The starting design was a nanobody of 124 residues, set against a putative anti-sigma-factor antagonist from Alphaproteobacteria, or possibly one domain of that protein.

Target sequence: MSITLSVQSAGNVATVVVRGALTSDTQTAFKQQVEPVLSNPSVSKIKLDFSGLQSIEAASSGMLMFLSATAKSKNKSLGVSNANQQVLAVMHKANLGKVLEIA

Starting nanobody: QVKLEESGGGLVQAGGSLRLSCAASERLSGDPMMAWFRQAPGAEREFVAVILGGGVNTYYADSVKGRFTISRDNAKVTVYLQMNNLKREDTAVYFCAVFLKDEYYPRSQPKKYWGQGTQVTVSS

Folding the sequences together gives this model.
């Protein structure tokens, strides 16, 4: 299973459309693809669009904690939208709603 | 205003251990996310570890996984970083951070707090 990100920018908002699955095998690729968005000084708000994310392993949900902490350290907000029921269940069990805006 | 106070840094030989502490000046609602970052000379500040409220959910940078342990005392709003098997590349100023979720706090309150940093120096 792979993971790919497509970035769409409008002003200071970057929408990151995520396709595939977030697993121990794909999380390095995910980090590498999100890095340019986290480092872009013109971006102050990041919206992860999970409409193409088929699944997330529970062990990989910590990657979202890393993203939230890193975005906040760079004065950016981070949210998630369009997650399916499996992905939402994993994120809620990991208490990610306390550190992410989940739509 | 929340203030963060770090302690526990210092000089240590490679292979040694240190325990960092960071205490918030007041109790925080919403079980904030707490983290450690570090900044080596000439480098950007980098992520080290993060912990959510409840003290169970953690995540570590690959460079420290298996050697460092983040933990927290929710009653005192204190975060710790146990650093074992220290290496020269761990030499840095270590900063604790507390991140608050927007909807739990007034708009006038900062949502991010940093400590002043504590120096960790690993010698051969």
């Amino acid at each position: 299973m792979s993971i790919t990100l497509s970035v769409q920018s409008a002003g200071n908002v970057a929408t990151v459309v995520v396709r595939g699955a977030l697993t121990s095998d794909t999380q390095t690729a995910f980090k590498q693809q999100v890095e340019p968005v986290l480092s872009n000084p013109s971006v102050s708000k990041i919206k992860l669009d999970f409409s193409g994310l088929q699944s997330i392993e529970a062990a990989s949900s910590g990657m979202l904690m890393f993203l939230s902490a890193t975005a906040k350290s760079k004065n950016k907000s981070l949210g998630v939208s369009n997650a399916n029921q499996q992905v939402l269940a994993v994120m809620h069990k990991a208490n990610l709603g306390k550190v992410l805006e989940i739509a | 205003q929340v203030k963060l106070e770090e302690s526990g840094g210092g000089l240590v030989q490679a292979g040694g251990s240190l325990r960092l502490s960071c205490a918030a000046s007041e109790r925080l609602s919403g079980d904030p996310m707490m983290a450690w970052f570090r900044q080596a000379p000439g480098a950007e500040r980098e992520f080290v570890a993060v912990i959510l409220g409840g003290g169970v959910n953690t995540y570590y940078a690959d460079s420290v996984k298996g050697r460092f342990t983040i933990s927290r005392d929710n009653a005192k709003v204190t975060v710790y970083l146990q650093m074992n098997n220290l290496k020269r590349e761990d030499t840095a100023v270590y900063f604790c951070a507390v991140f608050l979720k927007d909807e739990y706090y007034p708009r006038s309150q900062p949502k991010k707090y940093w400590g002043q940093g504590t120096q960790v120096t690993v010698s051969s």

Residues are numbered sequentially along each chain, not by an antibody scheme. All the structures and binding changes here came from computation, not experiment.

The nanobody lay across a helical face of the target. Its Met33, Phe37, Phe47, Val50, Leu52, Tyr59 and Phe99 covered a largely nonpolar patch around the target's Met65, Phe66, Ala69 and Val99. At the rim, binder Asp31 and Asp62 formed salt bridges with target Lys98 and Lys31, while CDR3 supplied hydrogen bonds.

## Round 1: Asn57 and Lys101

Asn57→Gln/Lys101→Tyr was predicted to weaken binding greatly. In CDR2, the longer Gln57 still touched target Met65 but lost asparagine's hydrogen bond to the Ala94 backbone. In CDR3, Tyr101 gave up lysine's bond to the target's Gly97 backbone for contacts with Lys72 and Val99. The original bonds may have mattered more than the new contacts, though neither swap could be singled out.

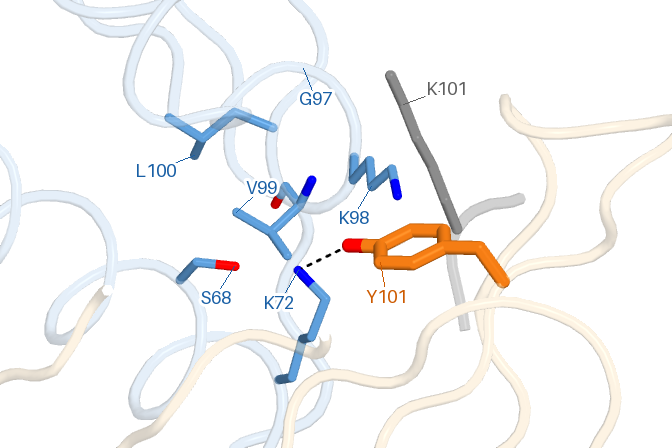
Lys101→Tyr near target Lys72, Gly97, Lys98 and Val99, with the old side chain gray, the new one orange and target residues blue. Dashes in these pictures mark polar contacts in a single prediction; only those that persist from model to model count as bonds in the text.

## Round 2: Asn57

Asn57→Asp ranked lower than the starting design. Aspartate stayed against target Met65, but its hydrogen bond went to Asn95 instead of the Ala94 backbone. It has asparagine's shape without the donor group, and its charge may be costly beside a methionine.

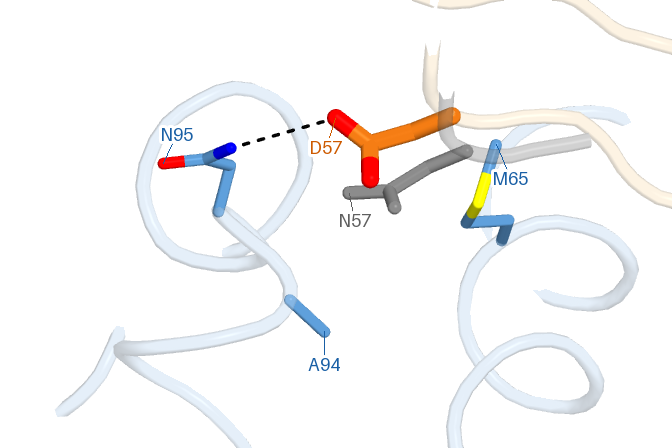
Asn57→Asp beside target Met65, Ala94 and Asn95.

## Round 3: Leu52 and Lys112

Leu52→Met/Lys112→Ser was predicted to strengthen binding, and the pair became part of the working design. Met52 in CDR2 touched the same target residues as leucine: Met65, Asn95 and Val99. Ser112 in CDR3 dropped lysine's hydrogen bonds to target Lys72 and Asn75.

Nearby, binder Met33 shifted toward target Met65, Phe37 reached Thr70 and the Gly30 backbone bonded to Lys98, while Asn57 let go of Ala94. A flexible methionine may have settled better, and removing a lysine may have eased repulsion from target Lys72.

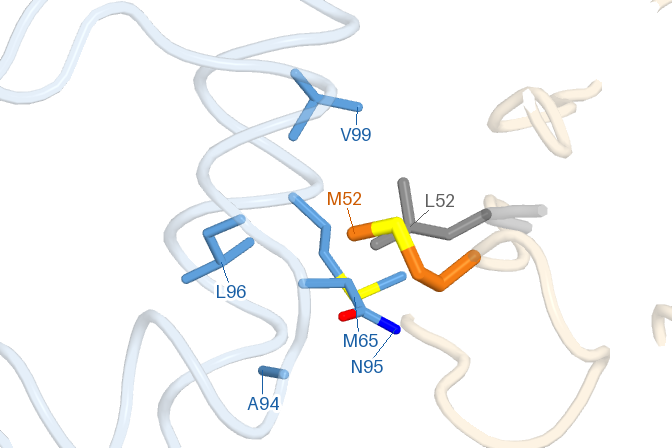
Leu52→Met among target Met65, Asn95 and Val99.

## Round 4: Met52 and Tyr104

Predicted binding was reduced by Met52→Leu/Tyr104→Asp. Position 104 in CDR3 had no lasting target contact with either residue. With leucine back, the new contacts of binder Gly30, Met33 and Phe37 disappeared. That suggested methionine had supported the rearrangement, although Asp104 could also have contributed to the loss.

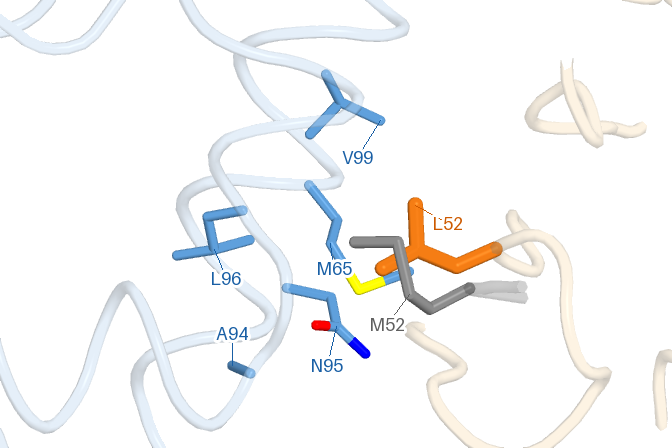
Met52→Leu beside target Met65, Asn95 and Val99.

## Round 5: Tyr59 and Pro110

Tyr59→Phe/Pro110→Glu left predicted binding essentially unchanged, so the working design stood. Phe59 in CDR2 covered target Gly62, Met63 and Phe66 just as tyrosine had. In CDR3, Glu110 traded proline's packing on target Lys72 and Val99 for a salt bridge to Lys72. Binder Lys101 also paired with target Glu101, but Gln109 lost its hold on Lys72, Ser77 and Leu78. The gains and losses may have cancelled.

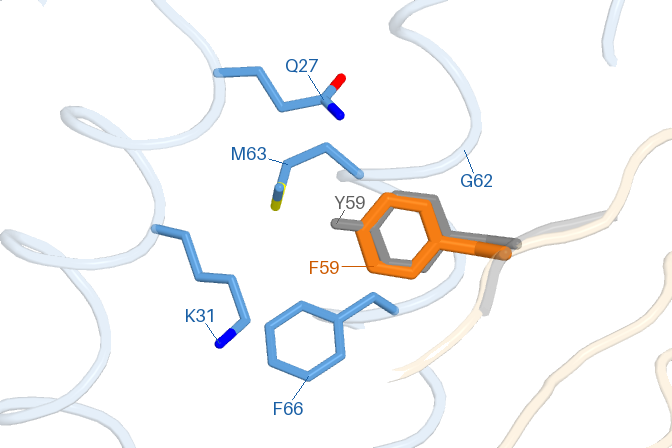
Tyr59→Phe against target Gly62, Met63 and Phe66.

## Round 6: Gln109

Gln109→Trp was computed to be strongly unfavorable. This CDR3 glutamine had hydrogen-bonded to target Lys72 and to the backbone of Leu78, in a strand. Tryptophan lay against the same residues but made neither bond, and binder Gly30 and Lys101 each lost a hydrogen bond too. Bulk seemed a poor substitute for a well-placed amide.

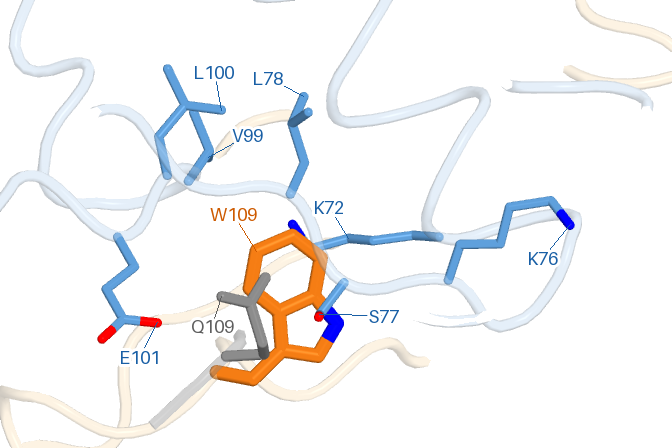
Gln109→Trp near target Lys72, Ser77 and Leu78.

## Round 7: Val56 and Tyr105

Val56→Asp/Tyr105→Glu ranked higher, and both swaps were carried forward. Neither position, in CDR2 and CDR3 respectively, held on to the target before or after. Binder Asp31 regained its salt bridge with target Lys98, while Gln109 lost its bond to Lys72. Added negative charge might suit this lysine-rich face, but direct contacts did not explain the gain.

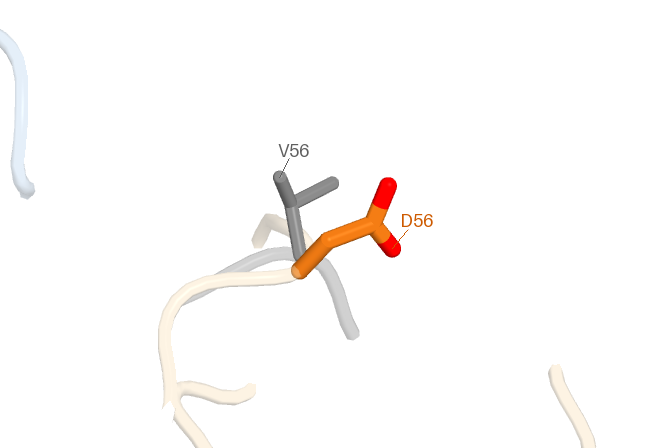
Val56→Asp, with no target residue close enough to draw.

## Round 8: Tyr59 and Gln109

Tyr59→Leu/Gln109→Tyr ranked far below the working design. The complex could not be modelled with confidence, so no new contacts could be read. The swaps removed the binder's ring over target Gly62, Met63 and Phe66, along with the amide that bonded to Leu78 and Glu101. Either loss could have been responsible.

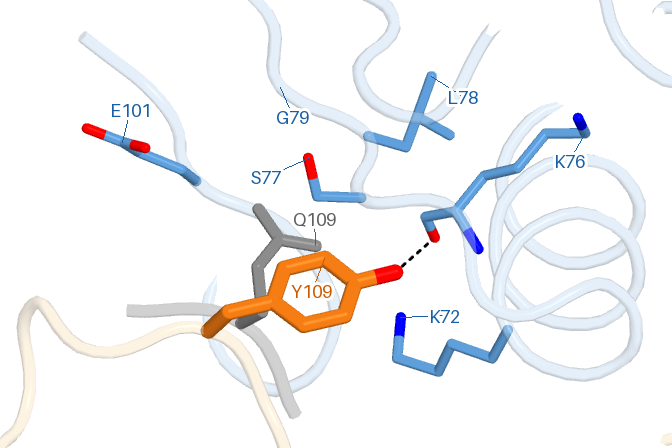
Gln109→Tyr, with target Lys72, Ser77, Leu78 and Glu101.

## Round 9: Met33 and Tyr59

Met33→Leu/Tyr59→Phe was predicted to diminish binding. Leu33 in CDR1 kept target Met65, Ala69 and Val99 and added Ser68. Phe59 again preserved tyrosine's contacts, while binder Gln109 lost its bond to target Glu101. Since Phe59 had appeared in a neutral pair earlier, branched leucine was the likelier cause, though it was never tried alone.

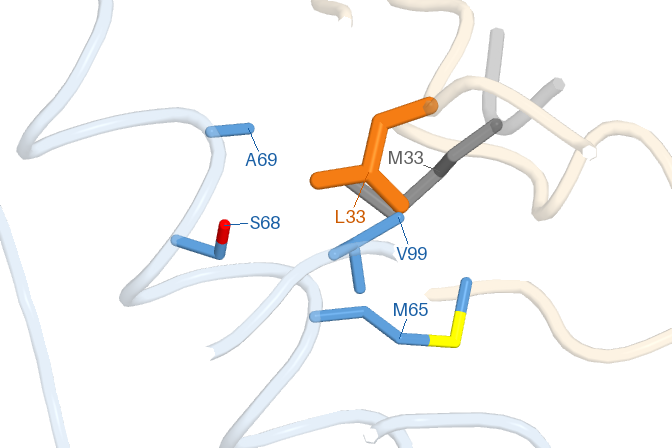
Met33→Leu among target Met65, Ser68, Ala69 and Val99.

## Round 10: Arg107 and Ser108

Arg107→Phe/Ser108→Asn was computed to be unfavorable. In CDR3, arginine had rested against target Glu101 and serine had grazed it, but neither replacement kept a contact. Binder Gln109 also left target Ser77 and Leu78, and Pro110 lost its backbone bond to Lys72. This stretch of the loop appeared to work as a unit.

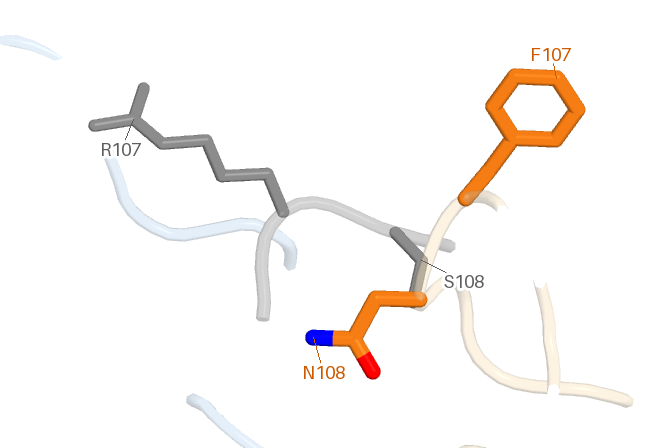
Arg107→Phe/Ser108→Asn, with the old binder laid onto the new pose and no target residue near enough to draw.

## Round 11: Met52 and Arg107

With Met52→Asp/Arg107→Ser, predicted binding was reduced. Asp52 retained target Met65 but no longer reached Asn95 or Val99, and Ser107 left target Glu101. The salt bridge from binder Asp31 went as well. A short, charged side chain probably suited methionine's mostly nonpolar site poorly, but the arginine's loss may have counted too.

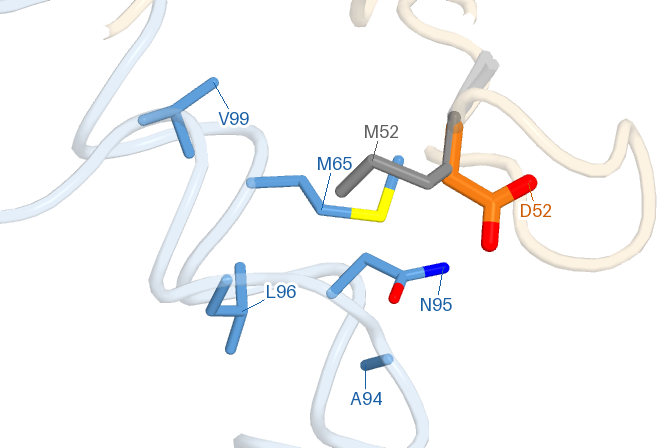
Met52→Asp near target Met65, Asn95 and Val99.

## Round 12: Asp31 and Val50

Asp31→Ser/Val50→Ser was predicted to weaken binding. Ser31 in CDR1 could not form a salt bridge with target Lys98, and Ser50 in CDR2 only brushed Met65, where valine had packed. A charge pair and a hydrophobic contact were thus lost together.

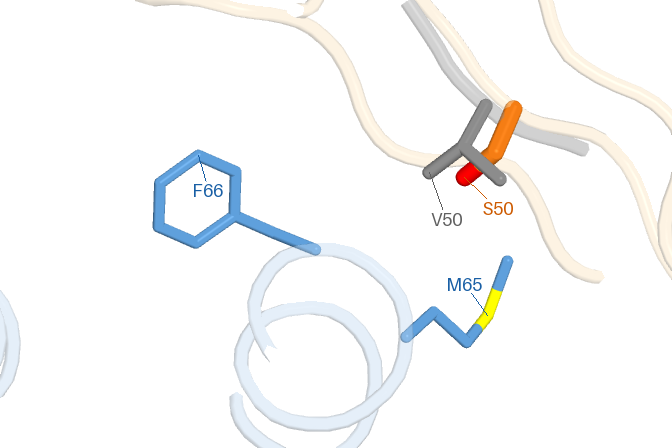
Val50→Ser beside target Met65 and Phe66.

## Round 13: Asn57

Asn57→Leu ranked lower. Leucine extended the contact from target Met65 to Ser61 and Gly62, but its side chain cannot hydrogen-bond. Taken with the glutamine and aspartate results, this suggested a site suited to a short side chain that is polar but neutral.

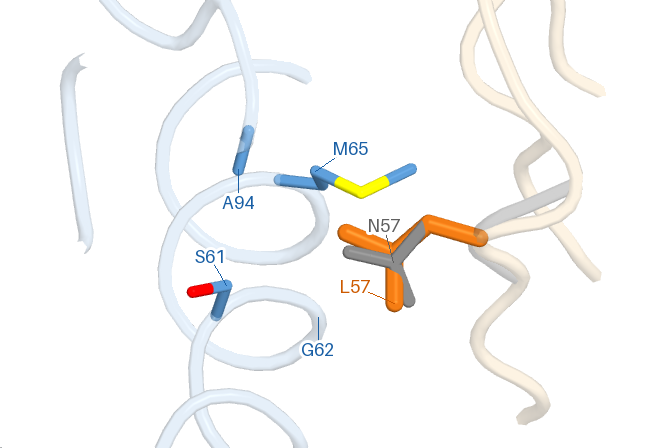
Asn57→Leu against target Ser61, Gly62 and Met65.

## Round 14: Asp31 and Ile51

Asp31→Glu/Ile51→Leu was predicted to diminish binding. Glu31 kept the negative charge yet lost the salt bridge, scarcely reaching target Lys98. Position 51 in CDR2 only skimmed target Met65 with either residue. Side-chain length may therefore matter at 31, although an effect of Leu51 could not be excluded.

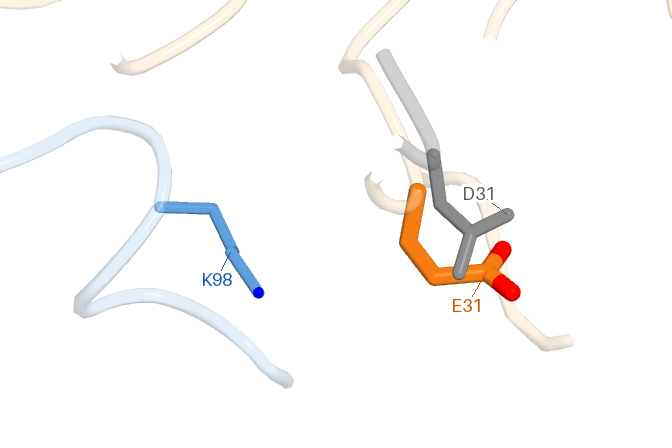
Asp31→Glu near target Lys98.

## Round 15: Gln109 and Pro110

The computed effect of Gln109→Phe/Pro110→Glu was unfavorable. Phe109 kept none of glutamine's contacts with target Ser77, Leu78 and Glu101. Glu110 made no salt bridge this time, and lost proline's backbone bond to target Lys72 and its packing on Val99. Once more, a design with a ring at 109 lacked the hydrogen bond to the strand.

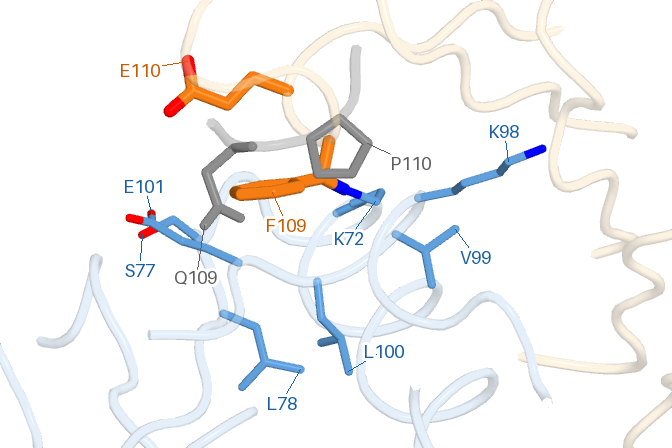
Gln109→Phe/Pro110→Glu near target Lys72, Ser77, Leu78, Val99 and Glu101.

## Round 16: Phe99

Phe99→Ile was predicted to boost binding and joined the working design. At the base of CDR3, phenylalanine had touched target Ala69 and Lys72. Isoleucine kept Ala69 and reached the target's Val99, while binder Ser112 came against Lys72. The smaller, branched side chain probably fitted the nonpolar patch more snugly.

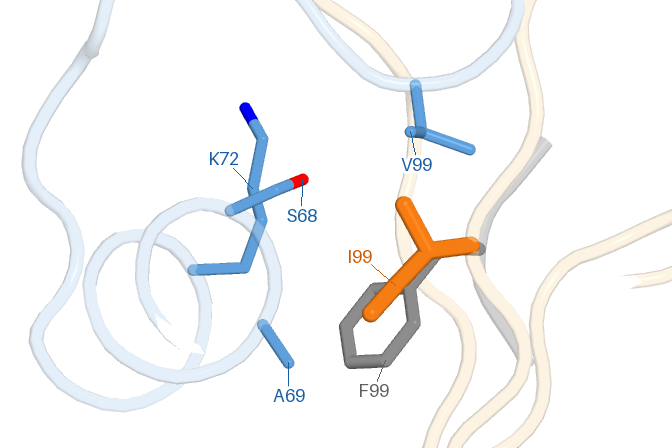
Phe99→Ile among target Ala69, Lys72 and Val99.

## Round 17: Val50

Val50→Ser, on its own, was predicted to weaken binding sharply. Serine again made only glancing contact with target Met65, and binder Asn57 lost that residue too. New contacts from binder Phe47 and Ile99 did not compensate. Valine's methyl groups seemed central to enclosing the target's methionine.

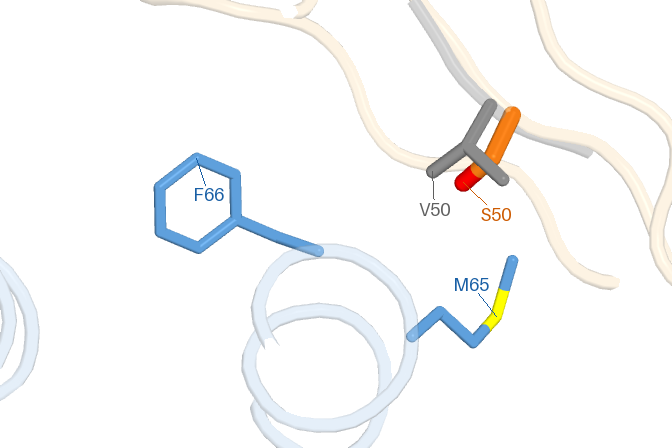
Val50→Ser next to target Met65 and Phe66.

## What this target wants

The best design overall came from round 16 and carried Leu52→Met/Val56→Asp/Phe99→Ile/Tyr105→Glu/Lys112→Ser. It ranked far higher than the start, and its interface was modelled with confidence.

Final nanobody: QVKLEESGGGLVQAGGSLRLSCAASERLSGDPMMAWFRQAPGAEREFVAVIMGGGDNTYYADSVKGRFTISRDNAKVTVYLQMNNLKREDTAVYFCAVILKDEYEPRSQPKSYWGQGTQVTVSS

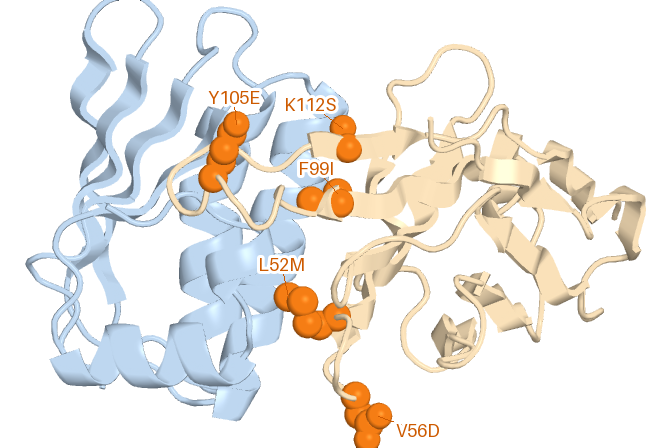
The whole final complex, with the target pale blue, the binder pale orange and side chains that differ from the start as orange spheres.

The predictions favored a close nonpolar fit around target Met65, Ala69 and Val99, supplied by binder Met33, Val50, Met52 and Ile99. Single swaps supported valine at 50 and isoleucine at 99 most directly. Framework Phe37 and Phe47 continued that surface, and an aromatic ring at 59 covered target Gly62, Met63 and Phe66.

At the rim, the predictions favored precisely placed polar groups. Binder Asp31 paired with target Lys98, and Asn57 finally bonded to Ser61. In CDR3, Lys101 bonded to the target backbone at Gly97 and Leu100, and Gln109 to Leu78 and Glu101, with Arg107 and Pro110 making contacts alongside. Acidic residues at 56 and 105, outside the contact area, were favored as a pair.

The changes to avoid, by these predictions, were small polar or charged residues at 50 and 52, aromatic rings at 109, and swaps that gained packing at the expense of the rim's hydrogen bonds.